The target is a YopX protein domain-containing protein from Macrococcus, possibly a single domain of it, and the binder is a 114-residue nanobody. All structures and binding effects here are model predictions, not experimental findings.

Target: MNELRTTVRAKSLITGKYIKGAYFDGYILEGSMIEANDEYCVVEQWTPVDENTVGAFTGGYDMHNKPIYENNNVIVHKLKVHKKCTIVENGTTFMFVDENGIRVRGIYKNNDDVEIVDRDIK

Starting design: QVQLVESGGGLVQAGGSLRLSCAASGSISSARGPGWYRQAPGKQRELVAAITRSGTRLYADSVKGRFTLSRDNAKNTVYLQMNSLKPEDTAVYYCNVVRYVVYWGQGTQVTVSS

Predicted structure:
């Protein structure tokens, strides 16, 4: 329930922009965790985020070498067909799906045919 | 909507103690925080401490071991006990509460003289 999720992005409630880090109980934690136990954590930085926007890093990068997160929107440029896709979990991996929920393909480490179209990522 | 009122600031000599309070006008049972931030003149706002919804305390390294958070749910109030105060702790201290947006108080001045 209150577990650390180490590679995510989520929308900051301070700025409204997505930030990256480790998610813990409503916050993105950044920097070193200096000390942790059952009662408290000593950390360098924390930011309150919108919990409904948390998305994991997929392990894949788009055509511009930007990391693809599960809450990105992308265009998959496949054989001169440009499909708008979202990302879904498939067991321990992730897949691109089109607007109708049809699976397009899995996500590789390098995805030279995929373009992130979100304007919120920095 | 939640309104927050900070109190307990003041002037204290180095090595002394203060206890800040952050009282909420509405229920905070489903909220994160309160959290405490501080801002000294000419500096960016700095994180101090926060309580998560589950009760885990977050502390900045600069205050570890000297500052302690506690919460009184019956009074919708969180306390920041500040011990072993240093001149570097001089700042306006702000509390906040996080729900679907962040609610801020107006701040309370803490001045630590040498």

Numbering runs sequentially along each chain rather than by an antibody scheme, and changes always refer to the binder.

The starting design lies against the target's strands, mainly through CDR2. Binder R57 and Y59 form backbone hydrogen bonds with target E39, C41 and V43, while binder T52 and S54 hydrogen-bond to target D25. Binder R32 and R53 form salt bridges with target E51, and framework K64 with target E35. CDR3 rests on target L13, I14 and P48. This design is the first incumbent, the best so far, on which variants are built.

## Variant 1: L58F

L58, in CDR2, lies against target Y27 and W46. The takeaway for L58F is that predicted binding holds about steady, so the leucine stays. The ring also reaches target F24, L29 and C41, and binder D61 picks up target V42, but the broader contact brings no clear gain here.

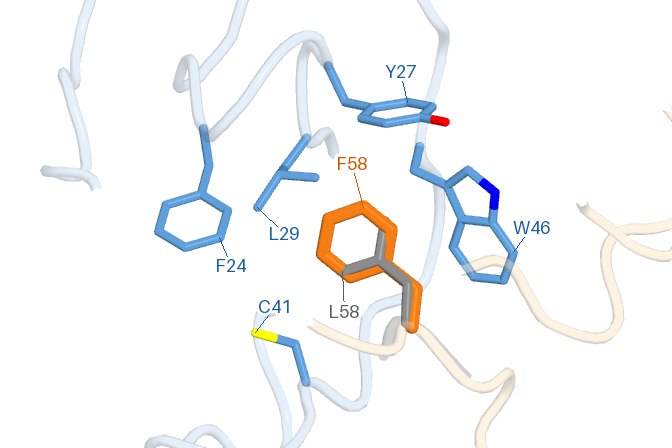
L58F beside target F24, Y27, L29, C41 and W46, with the old side chain gray, the new one orange and target residues blue. Here and below, any dashes link polar atoms that lie close in one sampled model; the discussion ignores those that don't recur across predictions.

## Variant 2: I51P, L58N, Y59N

In CDR2, I51 grazes target Y27, L58 meets target Y27 and W46, and Y59 rests on target Y40 while pairing with the target's backbone. This variant is predicted to engage the target far less strongly than the incumbent, and no reliable pose emerges. Proline may distort the strand, and the asparagines give up hydrophobic surface, but their effects cannot be separated.

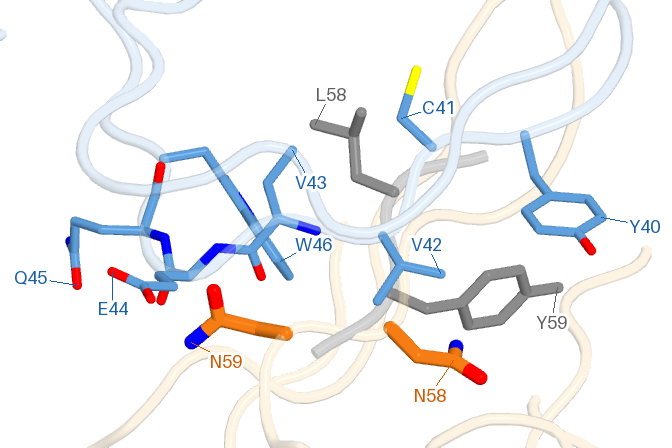
L58N and Y59N overlaid on the incumbent's pose, near target Y40, C41, V43 and W46.

## Variant 3: G33R

G33, in CDR1, just brushes target Y27. The predicted binding verdict is much worse, with no dependable placement on the target. There may be no room for arginine, or the loop may need glycine's backbone freedom.

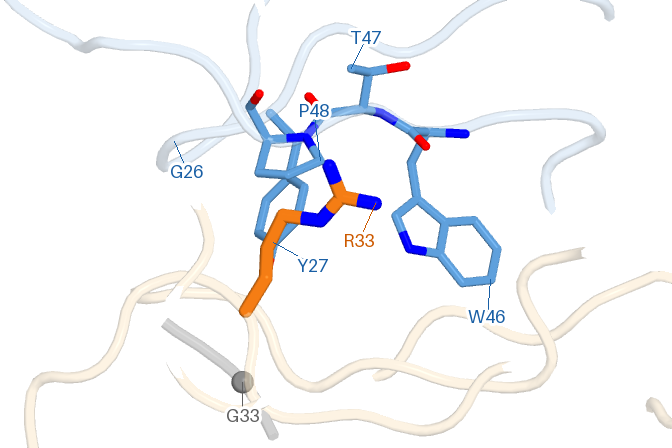
G33R overlaid on the incumbent's pose, near target G26, Y27 and W46.

## Variant 4: R32Y, S54Y, V102M

R32 in CDR1 pairs with target E51 and hydrogen-bonds to the backbone of target G26 and V49. S54 in CDR2 hydrogen-bonds to target N2 and D25, and V102 in CDR3 touches target L13 and I14. Together, the changes badly hurt predicted binding and leave the pose uncertain. Losing a charge and crowding a small polar site are both plausible causes.

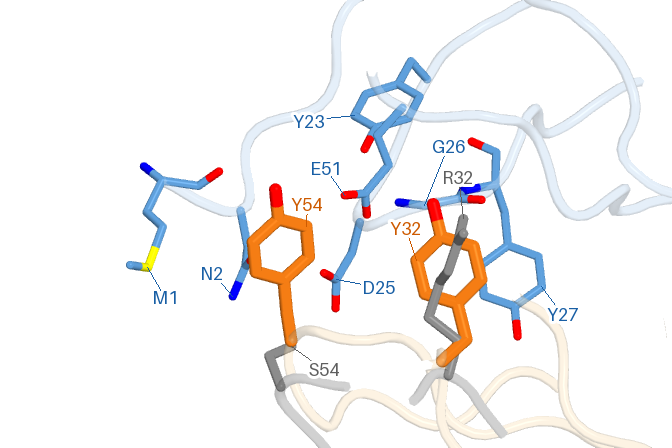
R32Y and S54Y overlaid on the incumbent's pose, near target N2, D25, G26 and E51.

## Variant 5: T52R, R57I, R99I

T52 hydrogen-bonds to target D25 and sits against target Y27. R57 lies on target Y40 beside its backbone bonds, and R99 in CDR3 skims target L13. This variant shows a large loss in computed affinity and finds no convincing pose. Arginine may be too long for threonine's place, though the other changes could contribute.

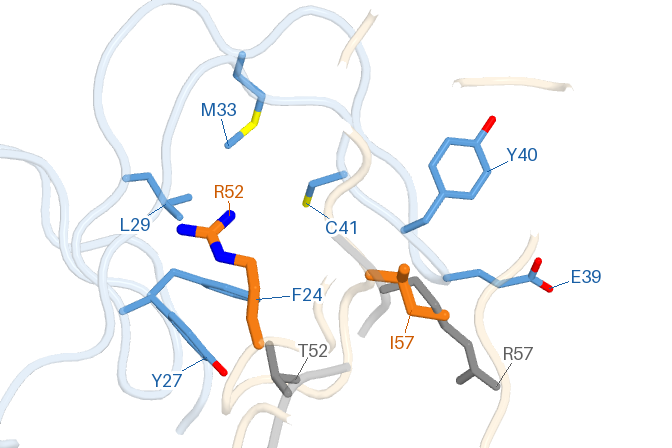
T52R and R57I overlaid on the incumbent's pose, near target F24, Y27, E39 and Y40.

## Variant 6: L58S

Serine replaces the leucine that meets target Y27 and W46. Relative to the incumbent, L58S probably binds far worse, and the model cannot place it with confidence. A small polar side chain likely leaves this aromatic patch poorly covered.

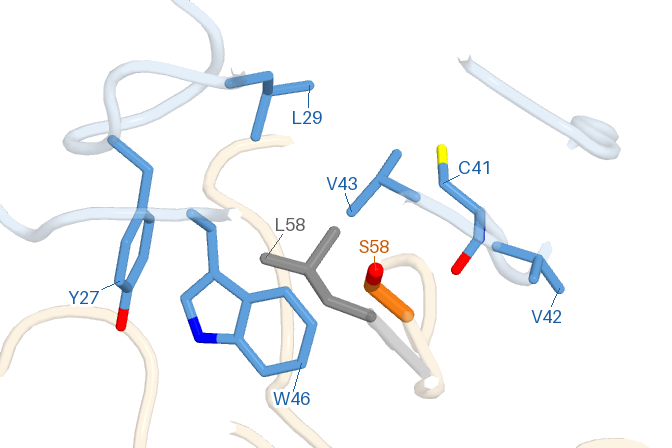
L58S overlaid on the incumbent's pose, near target Y27, L29 and W46.

## Variant 7: T56F, L58F, V101T

T56 in CDR2 touches target F24 and Y40, L58 touches target Y27 and W46, and V101 in CDR3 has no stable contact. The takeaway is that predicted binding improves greatly, and this variant becomes the incumbent.

F56 spreads across target F24, D38, E39, Y40 and C41. F58 covers target F24, Y27, L29, C41 and W46, while T101 makes no lasting contact. The rings plausibly form a continuous hydrophobic surface around target F24 and C41. L58F alone made little difference, so the gain appears to need at least one of the other changes.

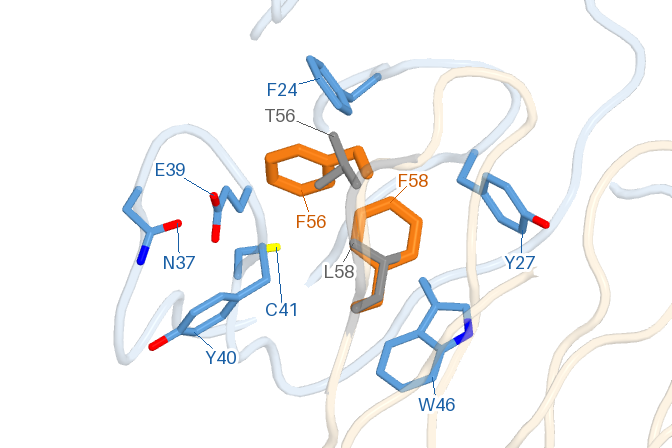
T56F and L58F beside target F24, Y27, Y40, C41 and W46.

## Variant 8: F56T, Y100R, T101V

F56 spans target F24 and D38 through C41. In CDR3, Y100 grazes target L13 and T101 has no steady partner. The variant is predicted to engage the target much less strongly than the incumbent. T56 keeps only target F24, and binder R57 loses its backbone bond to target E39, although binder D61 gains target V42. R100 and V101 remain peripheral, which points to the lost ring without isolating it.

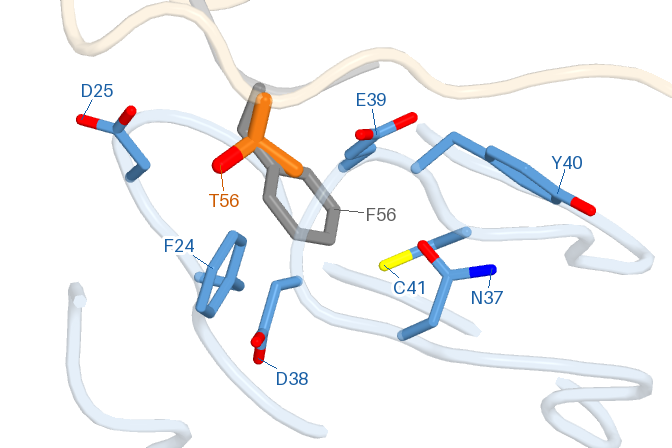
F56T beside target F24, D38, E39, Y40 and C41.

## Variant 9: R99K

R99 makes only glancing contact with target L13. The predicted verdict on R99K is steady binding, and the incumbent stands. Lysine keeps the charge and the same faint contact, so little changes at the interface.

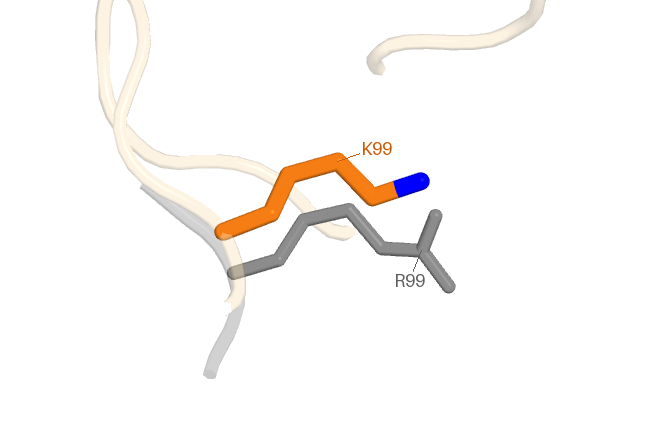
R99K, with no target residue near enough to draw.

## Variant 10: G33R, R57F, R99F

G33 brushes target Y27, R57 lies on target Y40 and bonds to the backbone of target E39 and C41, and R99 skims target L13. This combination sharply hurts modelled binding and yields no trustworthy pose. G33R did the same alone in the starting design, so little can be concluded about either phenylalanine.

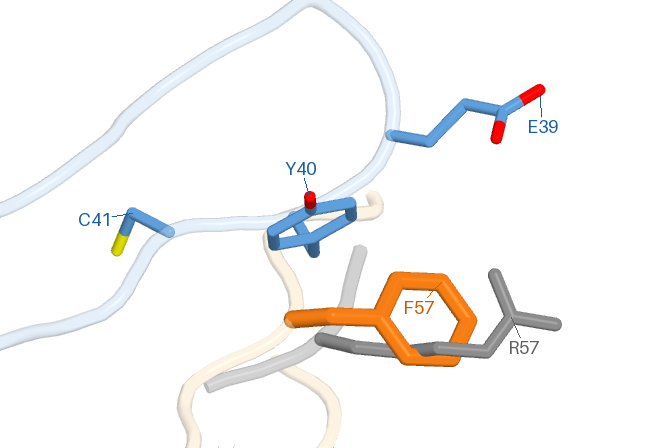
R57F overlaid on the incumbent's pose, near target E39, Y40 and C41.

## Variant 11: F56L

Leucine replaces the ring lying between target F24 and the D38 to C41 stretch. F56L shows a large loss in predicted affinity, with no settled pose. Being hydrophobic is apparently not enough here, and the breadth of a flat ring probably matters.

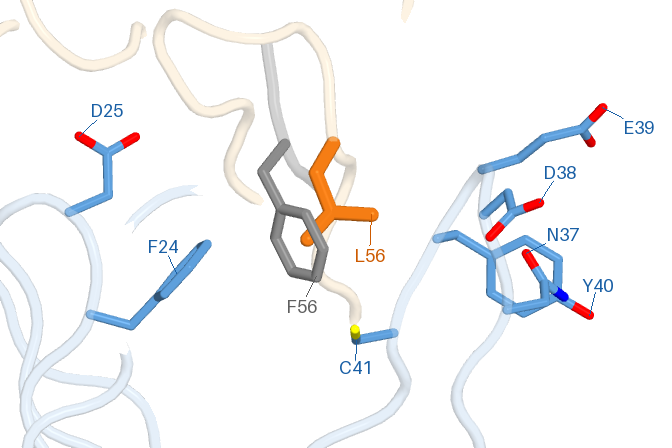
F56L near target F24, D38, E39, Y40 and C41.

## Variant 12: R99W

The arginine at the edge of target L13 becomes tryptophan. Relative to the incumbent, R99W is predicted to bind about the same, and it is not kept. Tryptophan also only skims target L13, suggesting that neither charge nor bulk matters much here.

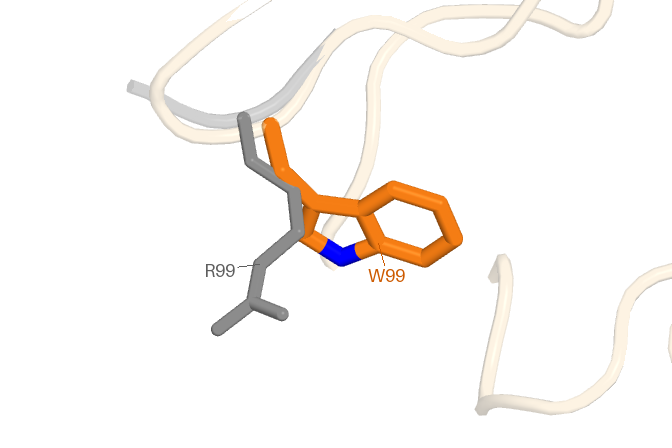
R99W, with no target residue within drawing range.

## Variant 13: F58L

F58 contacts target F24, Y27, L29, C41 and W46. The takeaway for F58L is that predicted binding deteriorates. Leucine keeps target Y27, L29 and W46 but loses F24 and C41, which binder F56 also touches. The same swap made little difference beside binder T56, so the ring at 58 seems to pay off when it has a neighbouring ring.

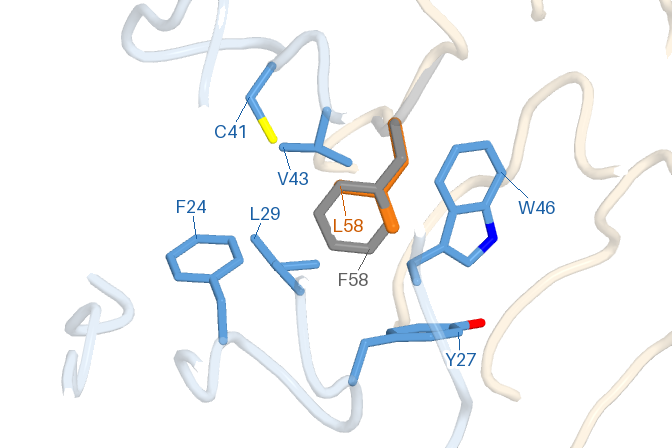
F58L beside target F24, Y27, L29, C41 and W46.

## Variant 14: G33E, A50V, G55Y

G33 brushes target Y27. In CDR2, A50 sits against target W46 and G55 grazes target E39. The variant is expected to engage the target far less strongly than the incumbent, and its position is unresolved. Each change enlarges a very small residue, so crowding or backbone strain is plausible, but no single change can be blamed.

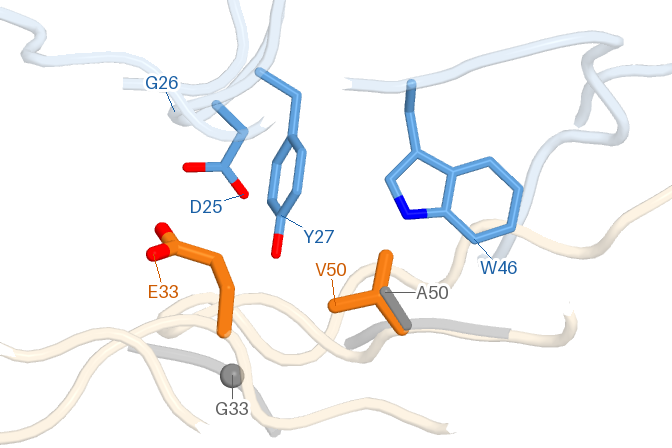
G33E and A50V near target D25, G26, Y27 and W46.

## Variant 15: P34A

P34, in CDR1, has no persistent contact with the target. The predicted verdict on P34A is improved binding, and it becomes the incumbent. Alanine makes only a faint contact with target Y27, hardly enough to explain the gain. Removing proline's backbone constraint may let the loop settle better.

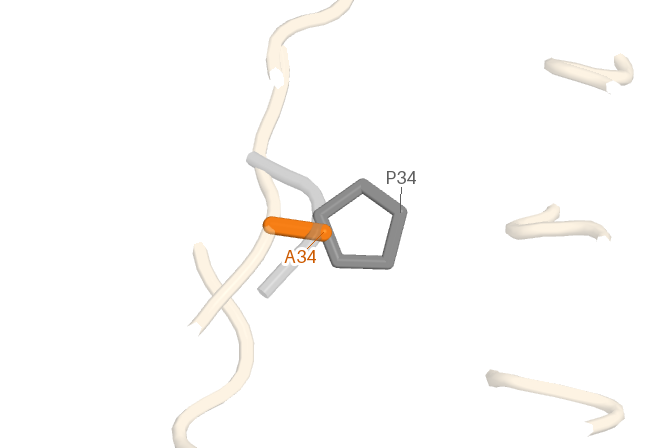
P34A, with no target residue close enough to show.

## Variant 16: V98I

V98, in CDR3, rests on target P48. V98I leaves predicted binding essentially unchanged, so valine stays. Isoleucine meets the same target proline, and its extra carbon finds no new partner.

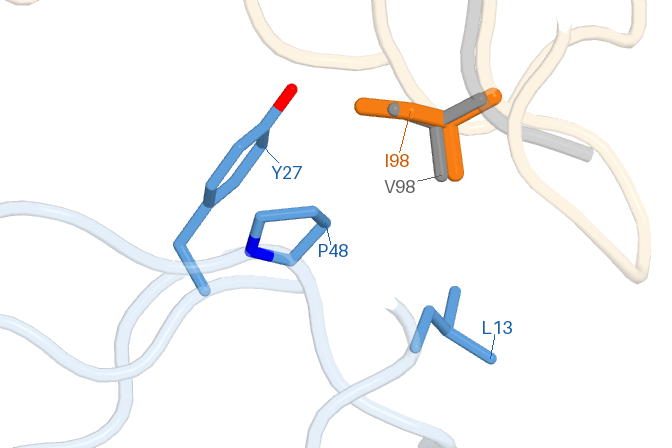
V98I near target L13, Y27 and P48.

## Variant 17: F56L, R57T, Y100L

F56 covers target F24 and D38 through C41. R57 lies on target Y40 and, in this incumbent, adds a salt bridge with target E39 to its backbone bonds. Y100 grazes target L13. The variant shows a large loss in computed affinity.

L56 loses target D38, and binder F58 loses target F24. T57 keeps the backbone bonds but gives up the salt bridge and target Y40, while L100 stays marginal. F56L was already costly alone, so the other changes' share is unclear.

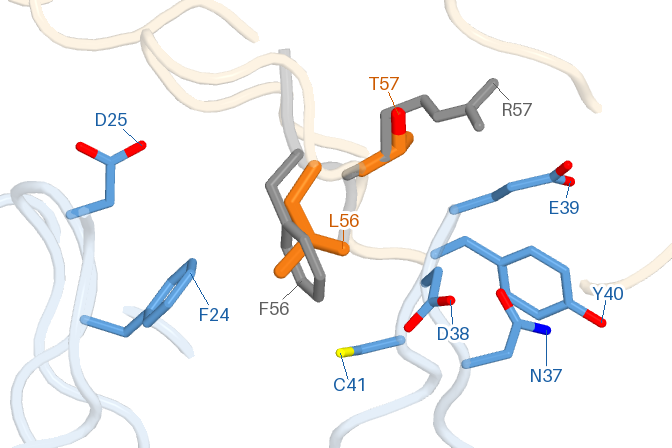
F56L and R57T beside target F24, D38, E39, Y40 and C41.

## The best design and what the target wants

The best design is variant 15, which carries P34A, T56F, L58F and V101T. It is predicted to bind far better than the start, with moderate confidence in the modelled interface.

Final design: QVQLVESGGGLVQAGGSLRLSCAASGSISSARGAGWYRQAPGKQRELVAAITRSGFRFYADSVKGRFTLSRDNAKNTVYLQMNSLKPEDTAVYYCNVVRYTVYWGQGTQVTVSS

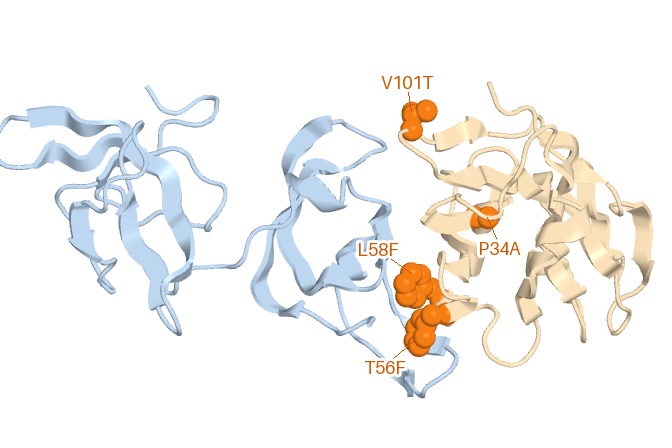
The final complex, with the target pale blue, the binder pale orange and side chains that differ from the start as orange spheres.

The predictions favor an interface carried by CDR2, with phenylalanine at both binder 56 and 58 covering target F24, Y27, L29, Y40, C41 and W46. Binder R57 and Y59 pair with the backbone of target E39, C41 and V43. Small polar residues at binder 52 and 54 serve target D25, and positive side chains at binder 57 and 64 meet target E39 and E35. These polar contacts persist in the best design, though none was tested by a single change.

In CDR1, the predictions favor glycine at 33 and alanine over proline at 34. CDR3 looks more permissive, accepting lysine or tryptophan at 99 and isoleucine at 98 without gain. The clearest things to avoid are shrinking either phenylalanine, placing serine at 58 and placing arginine at 33. Enlarging binder 50, 52, 54 or 55 also looks risky, although that evidence comes only from combined changes.